# Side-chain swaps in a nanobody against a bacterial aminopeptidase

The target was an aminopeptidase from Gammaproteobacteria, possibly a single domain of it.

Target sequence: MGVSQPAKFGEDWSDERVRGYLDRQPPAGDNADFHVLYTAYKHMRADDFARFLGYFLEAGRDIEARNADGQRLRDVIASHPQSAAFVQLLDDTAA

Starting nanobody, numbered sequentially rather than by an antibody scheme: EVQLVESGGGVVQPGGSLRLSCVASRIDFDRRTFAWYRQTPGNQRDWLATITSSGLPLYADSVKGRFTVSRDNAKNTVYLQMNSLRPEDTALYYCRDFLDLYWGQGTLVTVSS

All structures, and the effect of every swap, were inferred by computation rather than measured.

## Trial 1: L56V

The first swap shortened L56, a residue in the binder's CDR2 loop that rested against the target's A85. For the L56V variant, the predicted interface was far worse than that of the starting design, and leucine stayed. The variant could not be placed reliably on the target, so its contacts were unknown. Valine branches closer to the backbone and may have lacked the reach to meet the target helix.

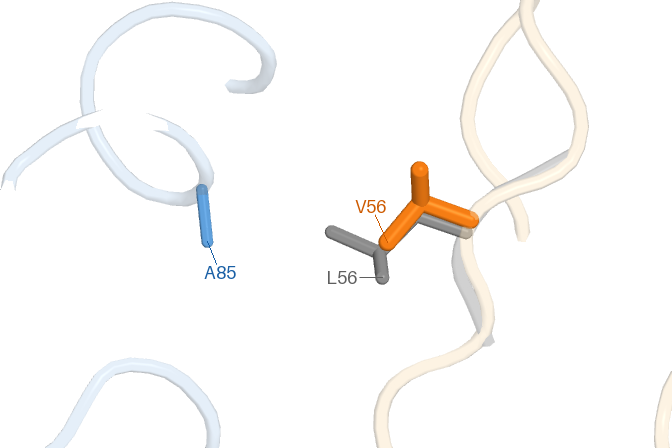
L56V beside target A85, with the old side chain in gray, the new one in orange and the target in blue. In every panel, a dashed line is a polar contact in that particular model; only those that persist from model to model count as bonds in the text.

## Trial 2: L58I

Isoleucine replaced L58 of CDR2, which lay against the target's A46, D47, A50 and L89. After L58I, the expected affinity was far lower, and the swap was dropped. No dependable model of the complex emerged. Because the two residues are isomers of similar hydrophobicity, the result suggested that this patch was sensitive to side-chain shape.

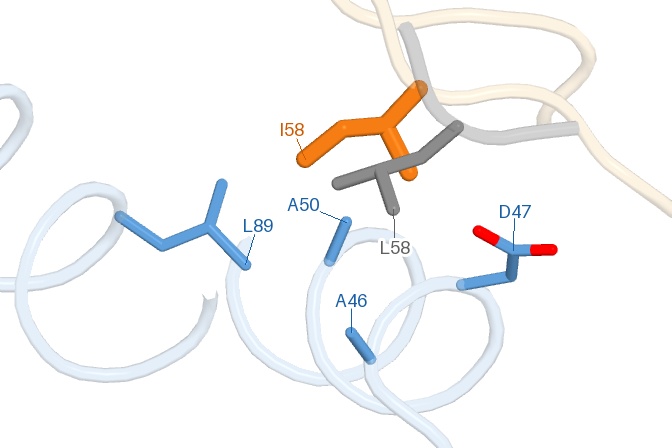
L58I with target residues A46, D47, A50 and L89.

## Trial 3: T52L

The binder's T52, a CDR2 residue touching Q88 and L89 on a target helix, became leucine. In the presence of T52L, modelled binding appeared greatly diminished, so threonine was retained. The position of the variant was uncertain. Leucine added bulk and removed a hydroxyl group, and either change could have been costly so close to the helix.

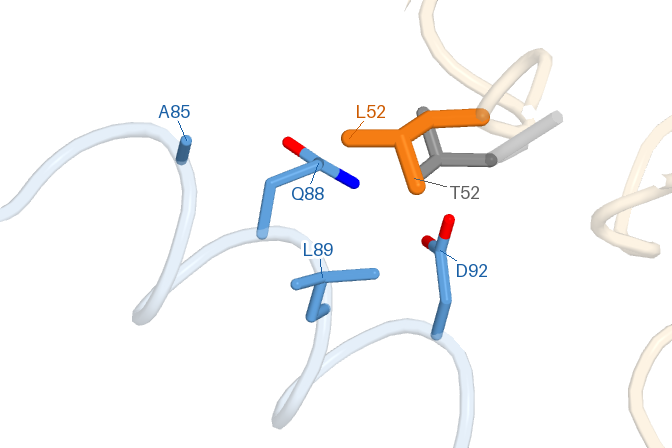
T52L with target residues A85, Q88, L89 and D92.

## Trial 4: Y59E

Glutamate took the place of Y59 in CDR2, whose backbone formed a hydrogen bond with the target's D47. The computed verdict on Y59E was that binding worsened, and the starting design stood. The variant had no trustworthy pose. A backbone bond can in principle survive a side-chain swap, so the likelier causes were a new negative charge near D47 or the loss of support from the aromatic ring.

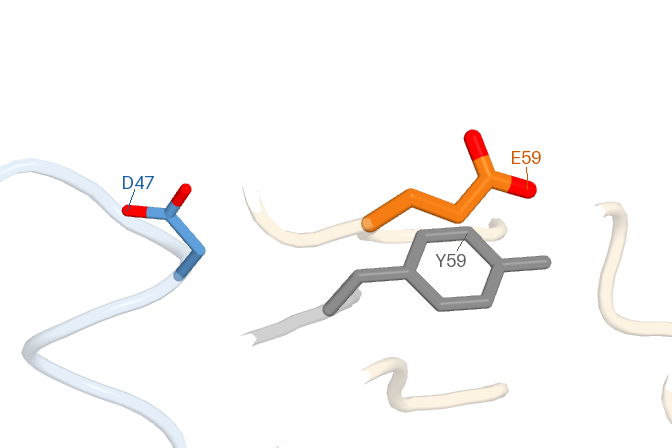
Y59E with target residue D47.

## Trial 5: L58A

This swap cut the binder's L58, which covered target A46, D47, A50 and L89, back to a methyl group. Under L58A, the predicted affinity moved sharply downward, and the swap was discarded. Although the bound arrangement was unresolved, alanine was probably too small to span a patch formed by two separate stretches of the target chain.

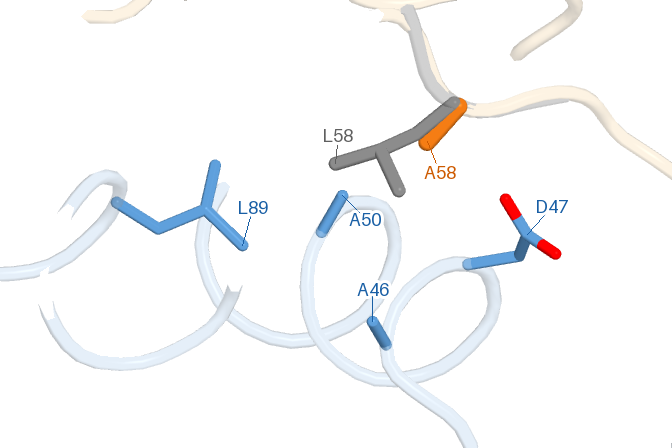
L58A laid onto the earlier design's pose, with target residues A46, D47, A50 and L89.

## Trial 6: S53I

Isoleucine replaced S53 of CDR2, which hydrogen-bonded to the target's Q88 and D92 and also reached D92 through a backbone hydrogen bond. For the S53I variant, the interface was predicted to bind far worse, and serine remained. No reliable contacts could be read. A branched hydrocarbon plausibly crowded these polar target groups while offering them no polar partner in return.

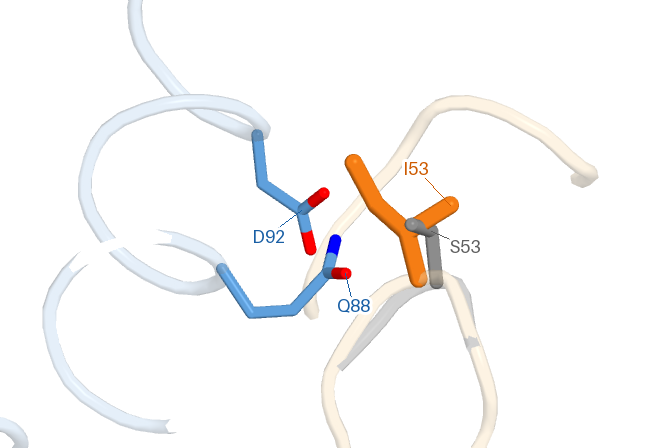
S53I laid onto the earlier design's pose, with target residues Q88 and D92.

## Trial 7: L58N

The binder's L58, seated on target A46, D47, A50 and L89, was exchanged for asparagine. After L58N, the computed affinity was much lower, and leucine was again kept. The complex was too uncertain to inspect. Asparagine resembles leucine in outline, but its amide is costly to strip of water, and this mostly nonpolar patch probably gave little compensation.

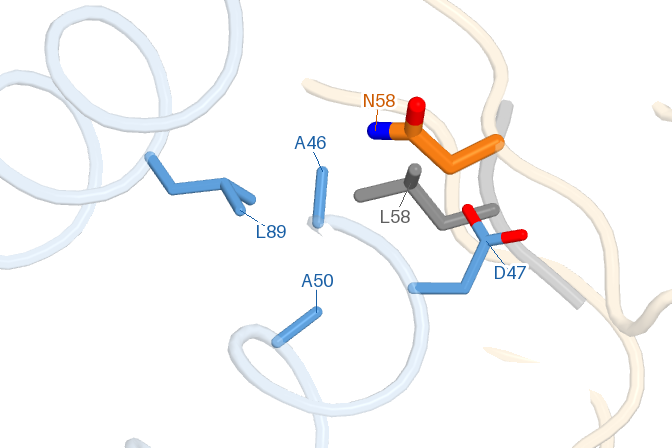
L58N with target residues A46, D47, A50 and L89.

## Trial 8: R96N

Asparagine replaced R96, the CDR3 residue that formed a salt bridge with the target's E58. With R96N present, predicted binding appeared much diminished, leaving the starting sequence as the best design so far. The variant found no well-defined position on the target. A short, neutral side chain presumably supplied neither the reach nor the charge to pair with E58.

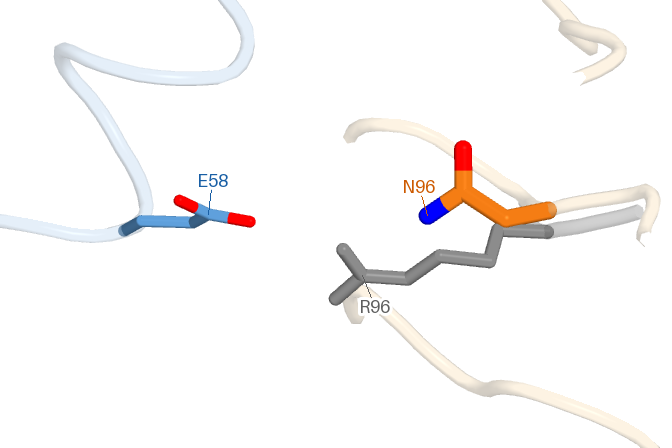
R96N with target residue E58.

## Trial 9: T33N and S53K

Two binder residues changed together, T33 in CDR1 to asparagine and S53 in CDR2 to lysine. T33 had touched and hydrogen-bonded to the target's D92, while S53 had bonded to both Q88 and D92. The verdict on the pair was improved predicted binding, and the double variant became the best design so far.

N33 now hydrogen-bonded to target T93, and K53 lay along D92 and bonded to the backbone of target A95. D92 acquired new hydrogen bonds from the binder's T52 and S54. T52 also settled against D92 and left Q88 and L89, while binder T50 lost contact with target A50. The gain may have come from this rearranged polar network, helped by a positive charge near an acidic stretch, but neither swap could be credited alone.

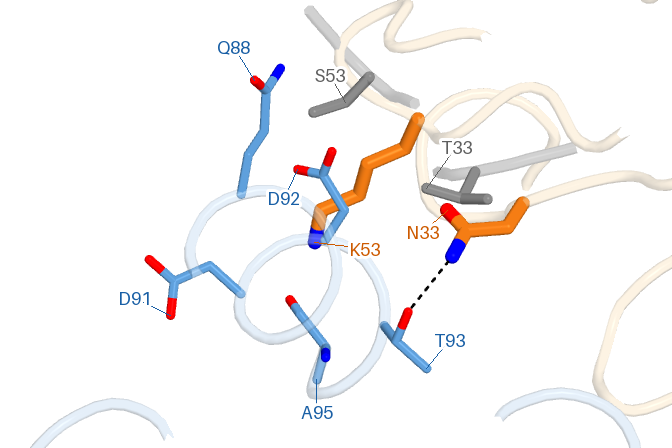
T33N and S53K with target residues Q88, D91, D92, T93 and A95.

## Trial 10: S54K

Lysine replaced S54 of CDR2, which at this stage hydrogen-bonded to the target's Q88 and D92. Under S54K, the modelled affinity fell far below that of the best design so far, and the swap was set aside. No firm pose was obtained. The site probably suited a small hydroxyl at close range, for which a long side chain was no substitute even with a complementary charge.

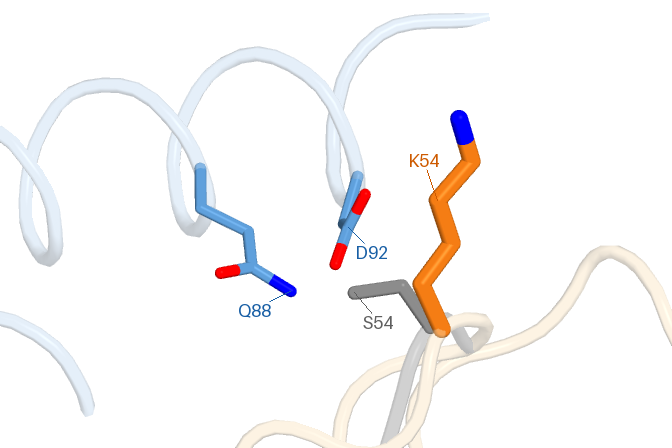
S54K with target residues Q88 and D92.

## Trial 11: R96F

The binder's R96, still paired with target E58, became phenylalanine. For the R96F variant, the computed interface was worse, so arginine stayed.

F96 made no consistent contact with the target. Elsewhere, binder N33 touched target D92, binder Q44 hydrogen-bonded to target R19, and binder D46 came near the like charge of target D15. Together with R96N, this pointed to the lost salt bridge as the likely cost, since neither a polar nor an aromatic replacement made up for it.

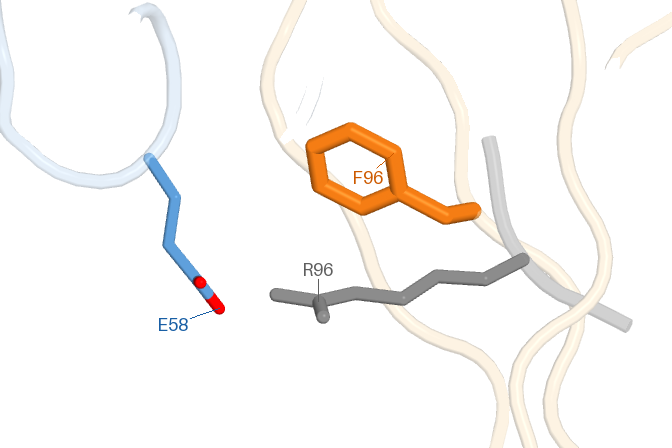
R96F with target residue E58.

## Trial 12: K53H

Histidine replaced the binder's K53, which lay against target D92 and bonded to the backbone of A95. After K53H, the expected affinity was far lower, and lysine was kept. The variant's placement was too doubtful to yield contacts. Histidine is shorter, stiffer and mostly uncharged at neutral pH, so it may have been unable to follow the same path past D92. Like isoleucine earlier, it also put bulk near the backbone.

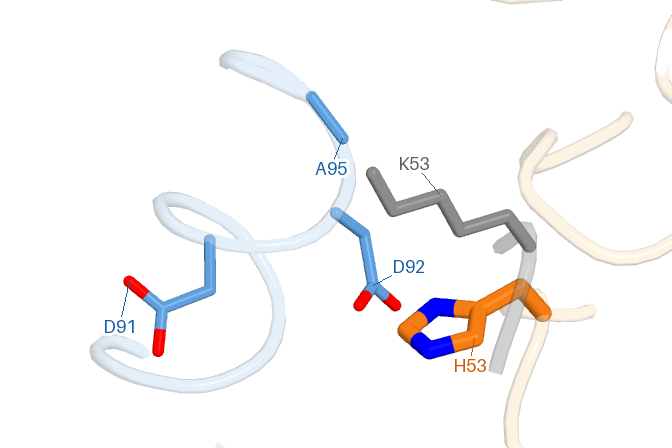
K53H with target residues D91, D92 and A95.

## Trial 13: L58F

Phenylalanine replaced the binder's L58, which in the best design so far touched target A46, D47 and A50 but no longer L89. In the presence of L58F, modelled binding appeared enhanced, and the swap was carried forward with T33N and S53K.

F58 kept the leucine's contacts and also reached L89. The larger, flat ring probably bridged the nonpolar patch more fully. This reading fitted the earlier swaps, in which alanine lacked size, asparagine lacked hydrophobicity and isoleucine carried its branch nearer the backbone.

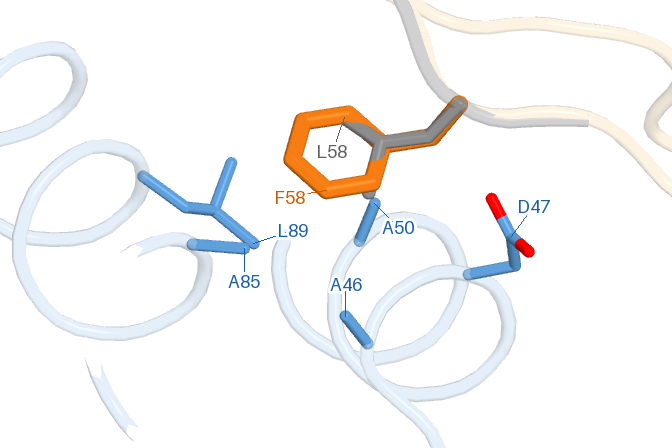
L58F with target residues A46, D47, A50, A85 and L89.

## Trial 14: T52N

The binder's T52, now resting on target D92 and hydrogen-bonded to it, became asparagine. The computed verdict on T52N was greatly worsened binding, and threonine remained. The bound geometry could not be established. Asparagine can also donate hydrogen bonds, so polarity alone seemed insufficient, and the exact placement of threonine's hydroxyl and methyl groups may have mattered.

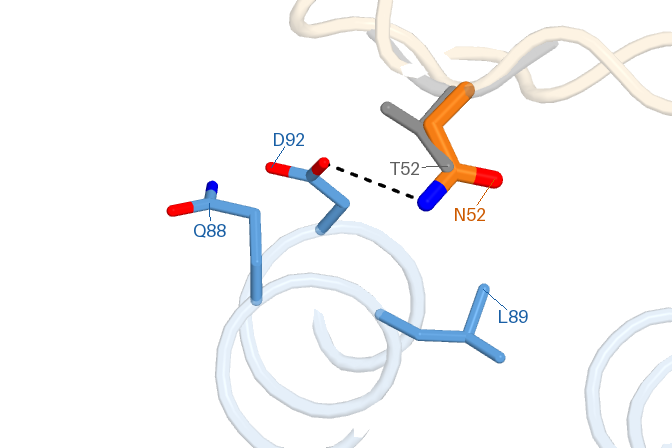
T52N with target residues Q88, L89 and D92.

## Trial 15: T52H

Histidine was next put in place of binder T52, with its close contact and hydrogen bond to target D92. Under T52H, the predicted affinity moved steeply downward, and the swap was not kept. Again there was no credible pose. Leucine, asparagine and histidine differ in chemistry but all extend farther than threonine, which suggested a site with little spare room.

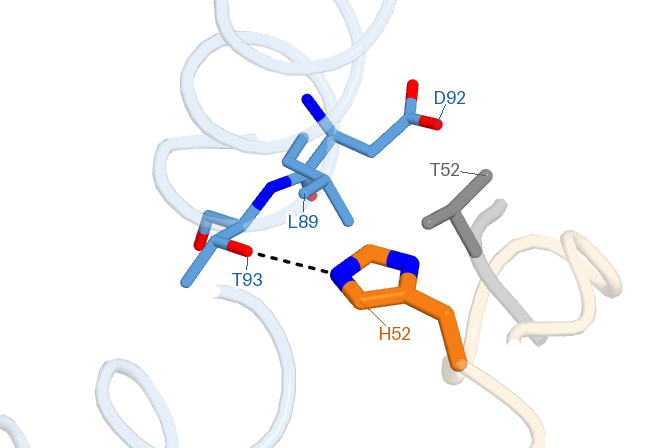
T52H with target residues L89, D92 and T93.

## Trial 16: R32N

Asparagine replaced R32, a CDR1 residue with no persistent contact with the target. For the R32N variant, the interface was predicted to bind better, and this became the best design so far.

N32 made no lasting target contact either. In CDR3, L101 moved its contact from target E58 to L57, and F98 lost touch with target L53. An indirect effect on the loops was possible, but the contacts did not explain the gain.

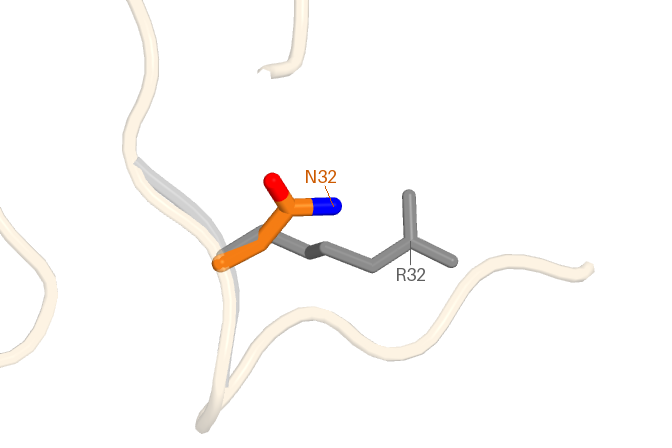
R32N, with no target residue near enough to be drawn.

## The final design: R32N, T33N, S53K and L58F

The best design overall carried R32N, T33N, S53K and L58F. Its predicted binding was far better than that of the starting nanobody, and its interface was modelled with confidence.

Final sequence: EVQLVESGGGVVQPGGSLRLSCVASRIDFDRNNFAWYRQTPGNQRDWLATITKSGLPFYADSVKGRFTVSRDNAKNTVYLQMNSLRPEDTALYYCRDFLDLYWGQGTLVTVSS

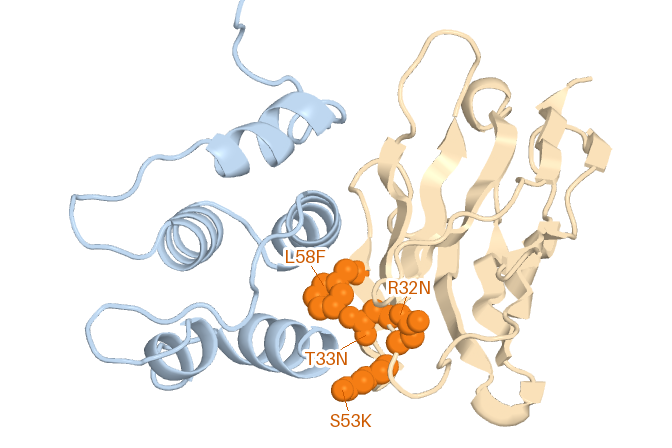
The whole final complex, with the target in pale blue, the binder in pale orange and the side chains changed from the start as orange spheres.

## What the predictions favored against this target

The predictions favored a large hydrophobic side chain at binder position 58, where phenylalanine covered the target's A46, D47, A50 and L89. They also favored arginine at 96, opposite target E58, and leucine over valine at 56, which ended against target Q88.

Around the target's D92, they favored the small hydroxyl side chains of T52 and S54 as hydrogen-bond donors. K53 lay along D92 and N33 bonded to target T93, although their advantage over the starting residues was seen only as a pair. Asparagine was preferred to arginine at 32 for reasons that remained unclear.

Other binder contacts were present but never varied. W47 rested on target D47 and R51, while D61 and K64 formed salt bridges with target R45 and D47, respectively. F98 covered target G54, L57 and T93, and L101 also touched L57.

The changes to avoid, on these predictions, were longer side chains at 52, isoleucine or histidine at 53, lysine at 54, glutamate at 59 and loss of the positive charge at 96. At 58, small, polar and β-branched replacements were all disfavored. Matching the target's charge or hydrophobicity appeared to help only when the side chain also had the length and shape to fit its site.